Engineer: The target is cytosine methyltransferase from Enterobacterales: MNHTVQPQRALRKAMPQAEQKLWRYLRNRNVCGAKFRRQHPVGGYIVDFACIERSLIVELDGGQHNTPEDQAYDARRTAYLQRCGWRVIRFWNHQVFNEFEAVMAEIYRCLMLAR

The starting minibinder is: NYQARFDRELKRLKDPRKRRFFRKQFPIFMARMARRRINRRRKALGLPPIPGPYGGGYDEDGLEDDLLIDPELAFFILLAALAAA

Structure prediction before any mutation:
């Protein structure tokens, strides 16, 4: 339940360290000239990063989604986003810290394919 | 030195569509490094940063476009993406 309507700028400042690290590389069309937006609304959801022109969503996960209820929520969310035409890729926060090159290589690959 | 390293890795990529895609990424990287150098000096002089080539490069703080923390890491990432292509 969202109790506040904060400016996107203020919300982006409160982002976890993994999201902040990835944003530094995605912002300003730094990857493939693609425009990413952070904390972007799509229907009733807010996604971590969205490239509208390439229909790509990138999501980060802190590893707290182990219950069946969490998994069901994530599946419904992903299904909705896919029905709206988005390609959704996800990374664990630890991948951003420890496997950052692989994370970025996958993003490059998805952007190359999306033309 | 970045140019030569990039060209060596690009030459290994045989698919012409993939080569064209990655060939476009190197000038983008170099332009970012040039702007980063300018804005680091401007910050030291107390001057506002200049915007990036895409106009919308400043989100909240402007300076974050110039704060790619490690140019060598950013370049290594580009090379890793190219090698995986």
């Amino acid at each position: 339940m969202n109790h506040t309507v904060q400016p996107q700028r203020a919300l982006r400042k409160a982002m976890p360290q993994a999201e902040q690290k990835l944003w530094r590389y995605l912002r300003n069309r730094n990857v493939c000239g693609a425009k990413f937006r952070r904390q972007h609304p799509v229907g009733g959801y807010i996604v971590d990063f969205a490239c509208i022109e390439r229909s790509l969503i990138v999501e980060l996960d802190g590893g707290q989604h182990n219950t069946p209820e969490d998994q069901a929520y994530d599946a419904r969310r992903t299904a909705y986003l896919q029905r709206c035409g988005w390609r959704v890729i996800r990374f664990w926060n630890h991948q951003v810290f420890n496997e950052f090159e692989a994370v970025m290589a996958e993003i490059y690959r998805c952007l190359m394919l999306a033309r | 030195n970045y140019q030569a390293r990039f060209d060596r890795e690009l030459k290994r990529l045989k698919d012409p569509r993939k080569r064209r895609f990655f060939r476009k990424q190197f000038p983008i990287f170099m332009a970012r490094m040039a702007r980063r150098r300018i804005n680091r000096r401007r910050k030291a002089l107390g001057l506002p940063p200049i915007p990036g080539p895409y106009g919308g490069g400043y989100d909240e703080d402007g300076l974050e476009d110039d704060l790619l923390i490690d140019p060598e890491l950013a370049f290594f990432i580009l090379l890793a993406a190219l090698a995986a292509a």

Analyst: Every structure and binding outcome here is a computational prediction, not a measurement.

Engineer: How does the first round go, with binder swaps Glu64→Met/Ala81→Arg?

Analyst: Glu64 grazes target Arg27, and Ala81 rests against target Ala105 and Tyr108. The pair ranks lower, with no reliable bound pose. Arginine may be too bulky for alanine's spot.

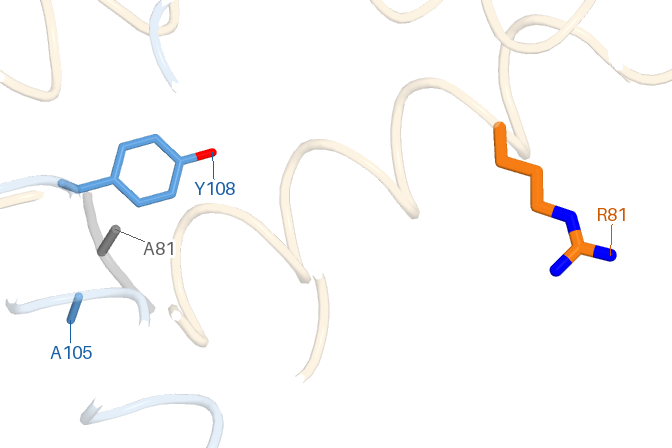
Ala81→Arg overlaid on the earlier pose near target Ala105 and Tyr108, with the old side chain gray, the new one orange and target residues blue. Each close-up shows one of several predicted models, with close polar atoms joined by dashes; only those that persist from model to model count as bonds in the text.

Engineer: What about Asp61→Gly/Ala81→Arg?

Analyst: Asp61 forms a salt bridge with target Arg9, and Ala81 sits as before. Predicted binding is weaker and the placement uncertain. The shared arginine is suspect, though glycine could also loosen the binder's third helix.

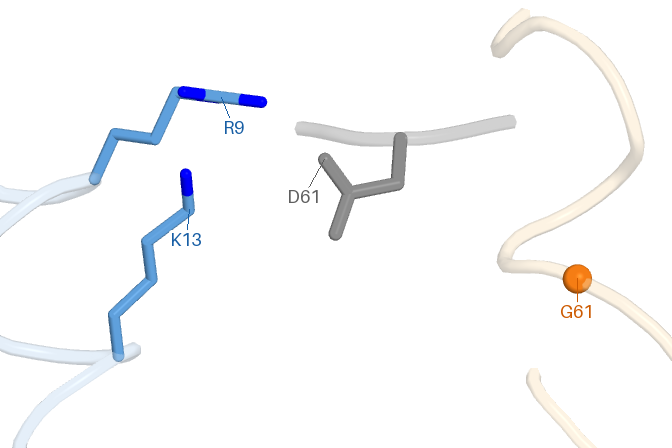
Asp61→Gly on the earlier pose, near target Arg9 and Lys13.

Engineer: And Phe76→Arg/Ile77→Tyr, in the fourth helix?

Analyst: Phe76 meets target Glu101, while Ile77 nestles among target Tyr25, Phe100, Glu101 and Met104. This ranks far higher and becomes the working design. Tyr77 keeps those partners, and Arg76 only brushes Glu101. Binder Ile28 gains target Asn30 and Cys32, and binder Arg32 hydrogen-bonds to target Arg24's backbone. Arginine may suit its acidic neighbor, or the helix may seat differently; neither swap can be credited alone.

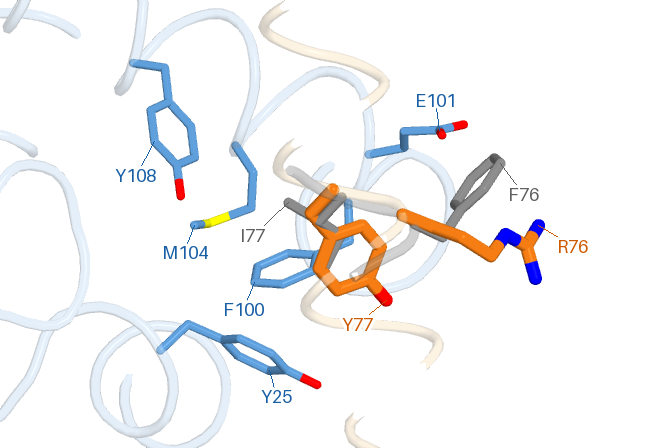
Phe76→Arg/Ile77→Tyr with target Tyr25, Phe100, Glu101 and Met104.

Engineer: What does Asp59→Gln/Asp65→Trp do?

Analyst: Asp59 pairs with target Arg27, and Asp65 lies against target Arg24 and Arg27. The swaps are predicted to be strongly deleterious, and no dependable pose emerges. Removing two negative charges beside these arginines is probably costly.

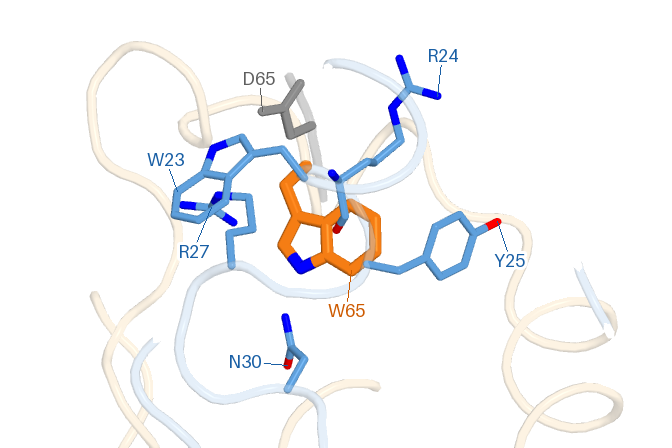
Asp65→Trp on the earlier pose, near target Trp23, Arg24 and Arg27.

Engineer: How about Gly62→Asp/Ala81→Tyr?

Analyst: Gly62 hardly reaches target Arg27; Ala81 faces target Ala105 and Tyr108. The variant greatly underperforms in silico and has no clear placement. Another large residue at 81 suggests crowding, although that position never changes alone.

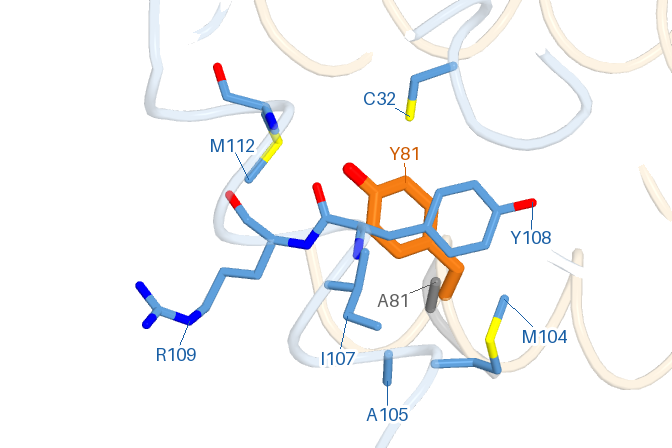
Ala81→Tyr on the earlier pose, near target Ala105 and Tyr108.

Engineer: And Pro53→Tyr/Glu60→Asp?

Analyst: Neither original residue holds a steady contact in the working design. The pair is predicted to be neutral and is not kept. Tyr53 meets target Asn28 with packing and a backbone hydrogen bond. Asp60 bridges to target Arg27 as binder Asp59 lets go, so one acid may simply replace another.

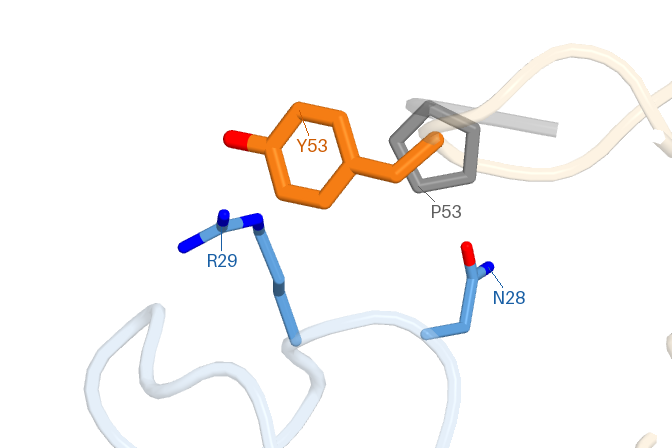
Pro53→Tyr with target Asn28 and Arg29.

Engineer: What happens with Phe21→Leu/Arg32→Ser, in the second helix?

Analyst: Phe21 covers target Cys32, Leu111 and Met112. Binder Arg32 touches target Asn30 and bonds to Arg24's backbone. Predicted binding is much weaker. The pose shifts, Leu21 only skims target Met112 and Leu113, and Ser32 keeps Asn30 but loses the bond. Both replacements may lack the needed reach.

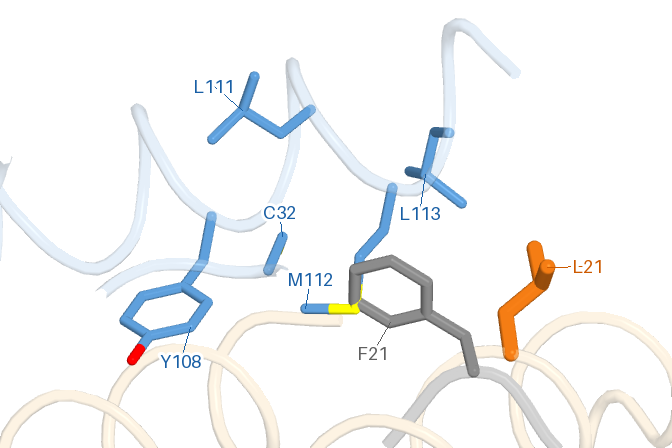
Phe21→Leu with target Cys32, Leu111, Met112 and Leu113.

Engineer: And Asp66→Leu/Leu78→Lys?

Analyst: Asp66 forms a salt bridge with target Arg27, and Leu78 leans on target Tyr108. This is expected to reduce affinity sharply, and the pose is unresolved. Losing a charge pair and putting charge into a hydrophobic contact could both contribute.

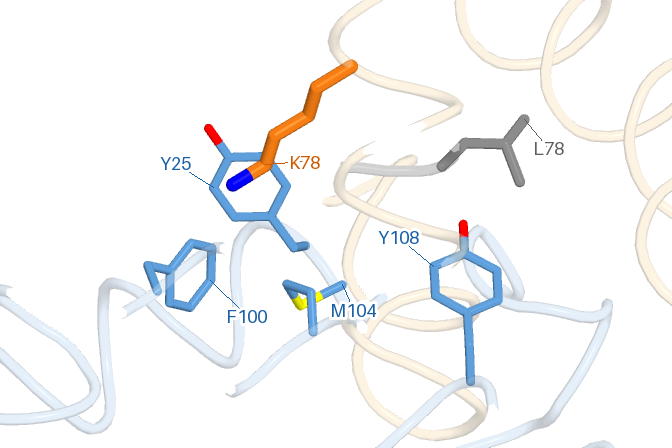
Leu78→Lys on the earlier pose, near target Met104 and Tyr108.

Engineer: How does Phe22→Tyr/Asp61→Asn compare?

Analyst: Phe22 contacts target Met112, and Asp61 now grazes target Arg38. It ranks lower. Tyr22 keeps Met112 and adds target Tyr108, while Asn61 has no steady partner. Those contacts don't explain the decline.

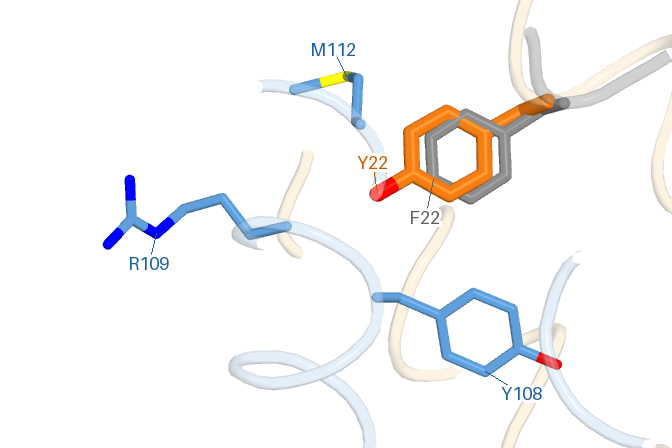
Phe22→Tyr with target Tyr108, Arg109 and Met112.

Engineer: What about Gln25→Leu/Asp61→Ala?

Analyst: Gln25 rests on target Cys32 and hydrogen-bonds to its backbone; Asp61 still skims target Arg38. The variant ranks far lower, without a trustworthy pose. Leucine's side chain cannot make that bond, which may matter alongside the lost charge at 61.

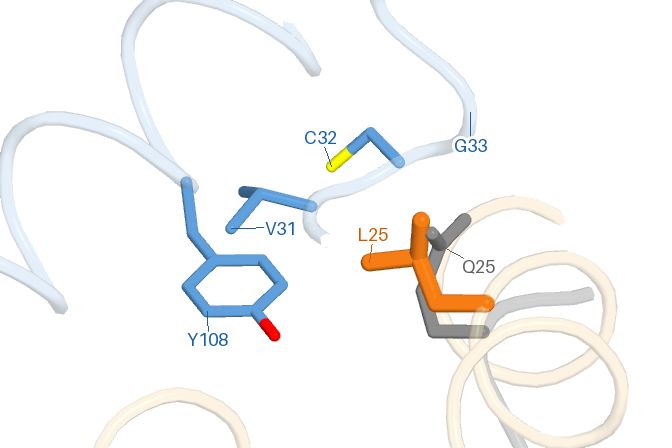
Gln25→Leu on the earlier pose, near target Cys32 and Gly33.

Engineer: And Asp7→Arg/Gln25→Asn?

Analyst: Asp7, in the first helix, has no lasting target contact, while Gln25 holds target Cys32. Predicted binding is far weaker, with the placement in doubt. The shorter amide may not reach, though an effect of Arg7 cannot be excluded.

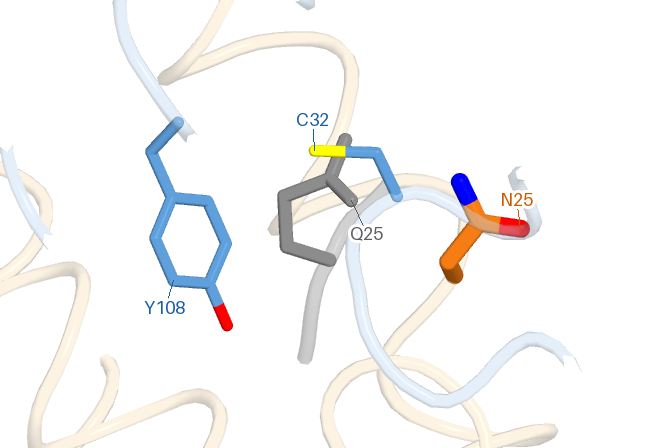
Gln25→Asn on the earlier pose, near target Cys32 and Tyr108.

Engineer: What comes of Gly57→Glu/Gly62→Asp?

Analyst: Gly57, in a loop, has no steady partner, and Gly62 just brushes target Arg27. The pair is expected to enhance affinity greatly and joins the working design. Asp62 forms a salt bridge with Arg27, and both touches and hydrogen-bonds to target Asn28, which Glu57 grazes. Added acid likely suits this basic patch. That also points to Tyr81 as the trouble when Asp62 appeared earlier.

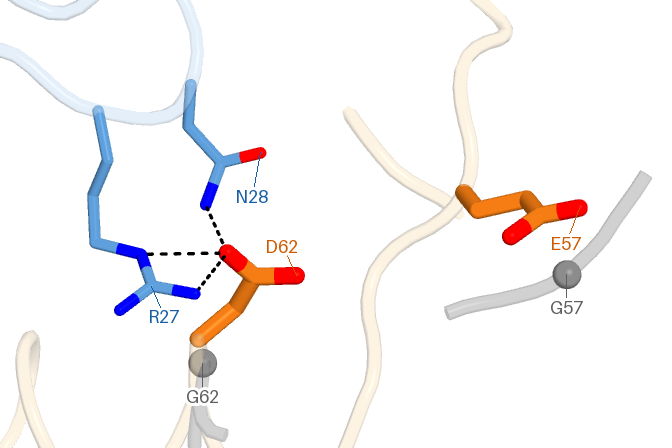
Gly57→Glu/Gly62→Asp with target Arg27 and Asn28.

Engineer: And Arg32→Asn/Asp61→Glu?

Analyst: Arg32 engages target Asn30 and Arg24's backbone, while Asp61 now lightly touches target Arg27. This is predicted to be beneficial and is carried forward. Asn32 bonds to the backbone of target Arg29 and Asn30, and Glu61 reaches target Arg12. Binder Arg35 and Arg36 gain hydrogen bonds to that same target loop, although binder Gln25 loses its own. The smaller residue at 32 may let its neighbors engage.

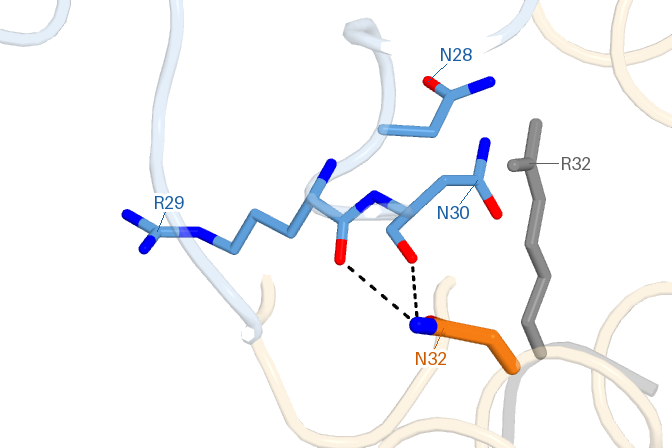
Arg32→Asn, the old binder overlaid on the new pose, with target Asn28, Arg29 and Asn30.

Engineer: How does Glu61→Asp/Asp62→Glu fare?

Analyst: Glu61 lies against target Arg12, and Asp62 holds target Arg27 and Asn28. It ranks about level, so the working design stays. Both new acids pair with Arg27, perhaps offsetting the lost Asn28 contacts.

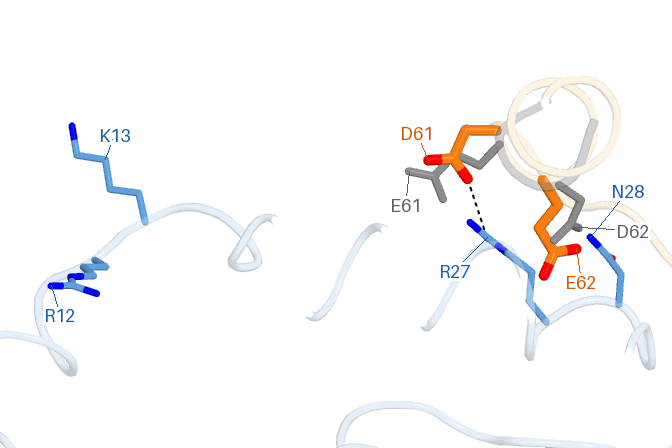
Glu61→Asp/Asp62→Glu with target Arg12, Arg27 and Asn28.

Engineer: What about Asp65→Tyr/Tyr77→Val?

Analyst: Asp65 has salt bridges to target Arg24 and Arg27; Tyr77 contacts target Tyr25, Phe100, Glu101 and Met104. Predicted binding is essentially unchanged, and neither swap is kept. Tyr65 lies along target Trp23 and both arginines, while Val77 trades Tyr25 for target Tyr108. New packing may compensate for the lost charge.

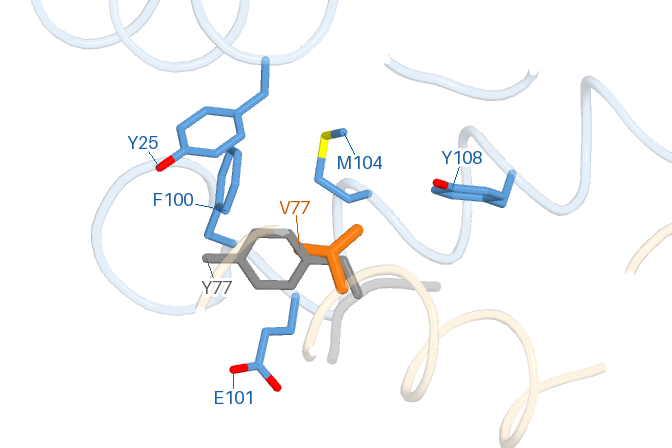
Tyr77→Val with target Tyr25, Phe100, Met104 and Tyr108.

Engineer: And Asn32→Arg/Ile69→Thr?

Analyst: Asn32 bonds to the target backbone at Arg29 and Asn30, and loop residue Ile69 covers target Arg24 and Tyr25. The pair underperforms heavily in silico. Arg32 still bonds to Asn30, but binder Arg35, Arg36 and Asp62 lose hydrogen bonds, and Thr69 keeps only Tyr25. A disturbed polar network and thinner packing are both plausible causes.

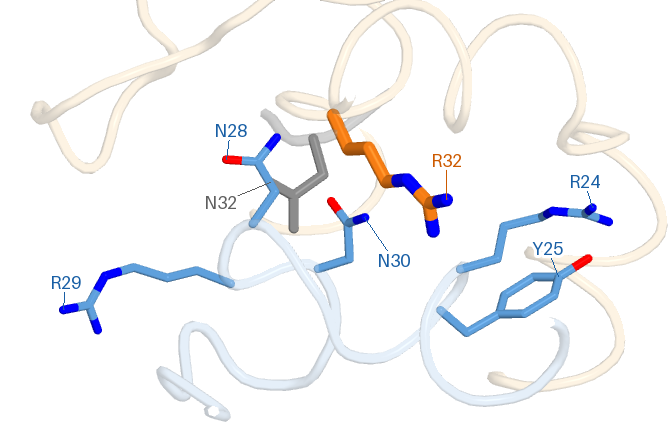
Asn32→Arg with target Asn28, Arg29 and Asn30.

Engineer: What does Arg35→Lys/Leu68→His give?

Analyst: Arg35 bonds to target Asn30 and Asn28's backbone, and Leu68 rests on target Arg24. The swaps are predicted to be deleterious. Lys35 merely skims Asn28, and His68 has no steady contact. Lysine probably cannot reproduce arginine's branched hydrogen bonding, and the lost packing may add to the cost.

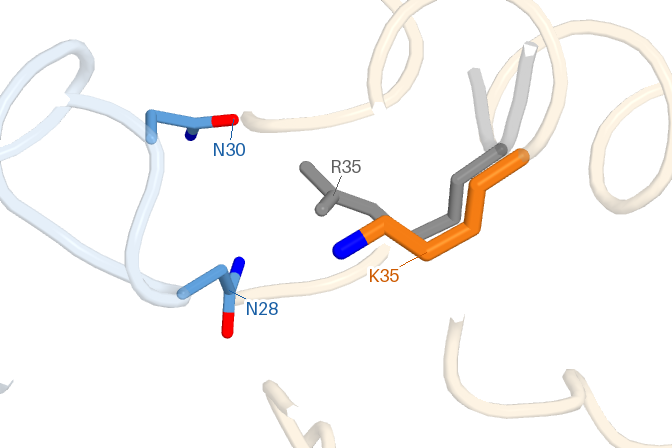
Arg35→Lys with target Asn28 and Asn30.

Engineer: And Gln25→Tyr/Glu61→Phe?

Analyst: Gln25 touches target Cys32, and Glu61 target Arg12. This ranks much lower and yields no convincing pose. A ring may fit poorly at 25, while phenylalanine removes an acid from a basic neighborhood.

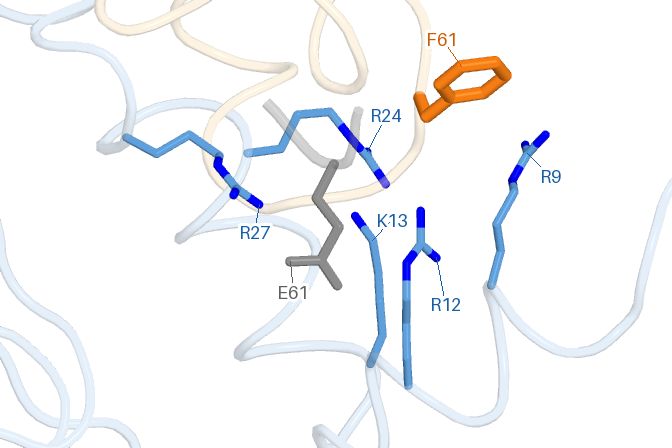
Glu61→Phe on the earlier pose, near target Arg9, Arg12 and Arg27.

Engineer: How about Phe21→Tyr/Asn32→Glu?

Analyst: Phe21 sits on target Cys32, Leu111 and Met112, and Asn32 holds the backbone of target Arg29 and Asn30. The pair is expected to reduce affinity greatly, and the binder cannot be placed reliably. A buried hydroxyl could be unfavorable, and charged glutamate lacks asparagine's side-chain hydrogen-bond donor.

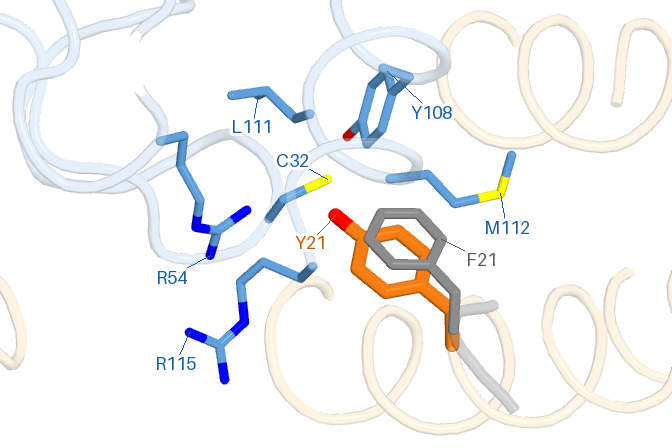
Phe21→Tyr with target Cys32, Leu111 and Met112.

Engineer: Which design ranks highest overall?

Analyst: The one carrying Arg32→Asn/Gly57→Glu/Asp61→Glu/Gly62→Asp/Phe76→Arg/Ile77→Tyr. It ranks far above the start, with a confidently predicted interface: NYQARFDRELKRLKDPRKRRFFRKQFPIFMANMARRRINRRRKALGLPPIPGPYGGEYDEEDLEDDLLIDPELAFRYLLAALAAA

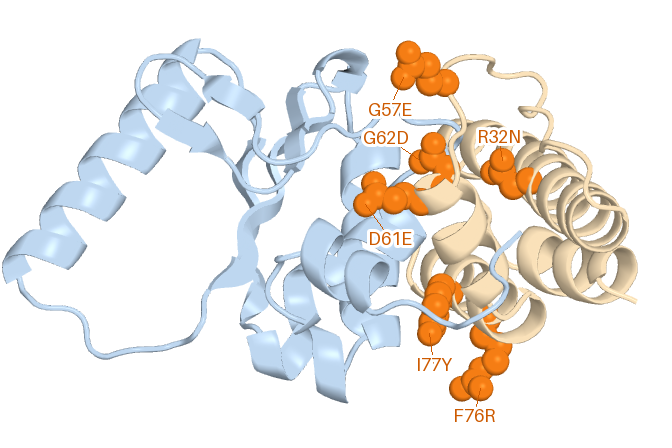
The final complex, with the target pale blue, the binder pale orange and side chains that differ from the start as orange spheres.

Engineer: What does this target want from a binder?

Analyst: The predictions favor an acidic third helix, with binder positions 61, 62, 64 and 65 facing target Arg9, Arg12, Arg24 and Arg27. They also favor hydrogen bonds from binder Asn32, Arg35 and Arg36 to the target loop from Asn28 to Asn30. Hydrophobic packing completes the interface: Phe21 and Phe22 on target Met112, Leu68 and Ile69 on target Arg24, Tyr77 on target Phe100 and Met104, and Leu78 and a small Ala81 on target Tyr108.

Because the swaps come in pairs, single-position lessons are inferences. There seems to be latitude in acid length at 61 and 62, and in side-chain type at 65 and 77. The predictions argue against bulk at 81, charge at 78, replacing Phe21 or Gln25, disturbing the bonds from 32 and 35, and stripping several acids from beside target Arg27.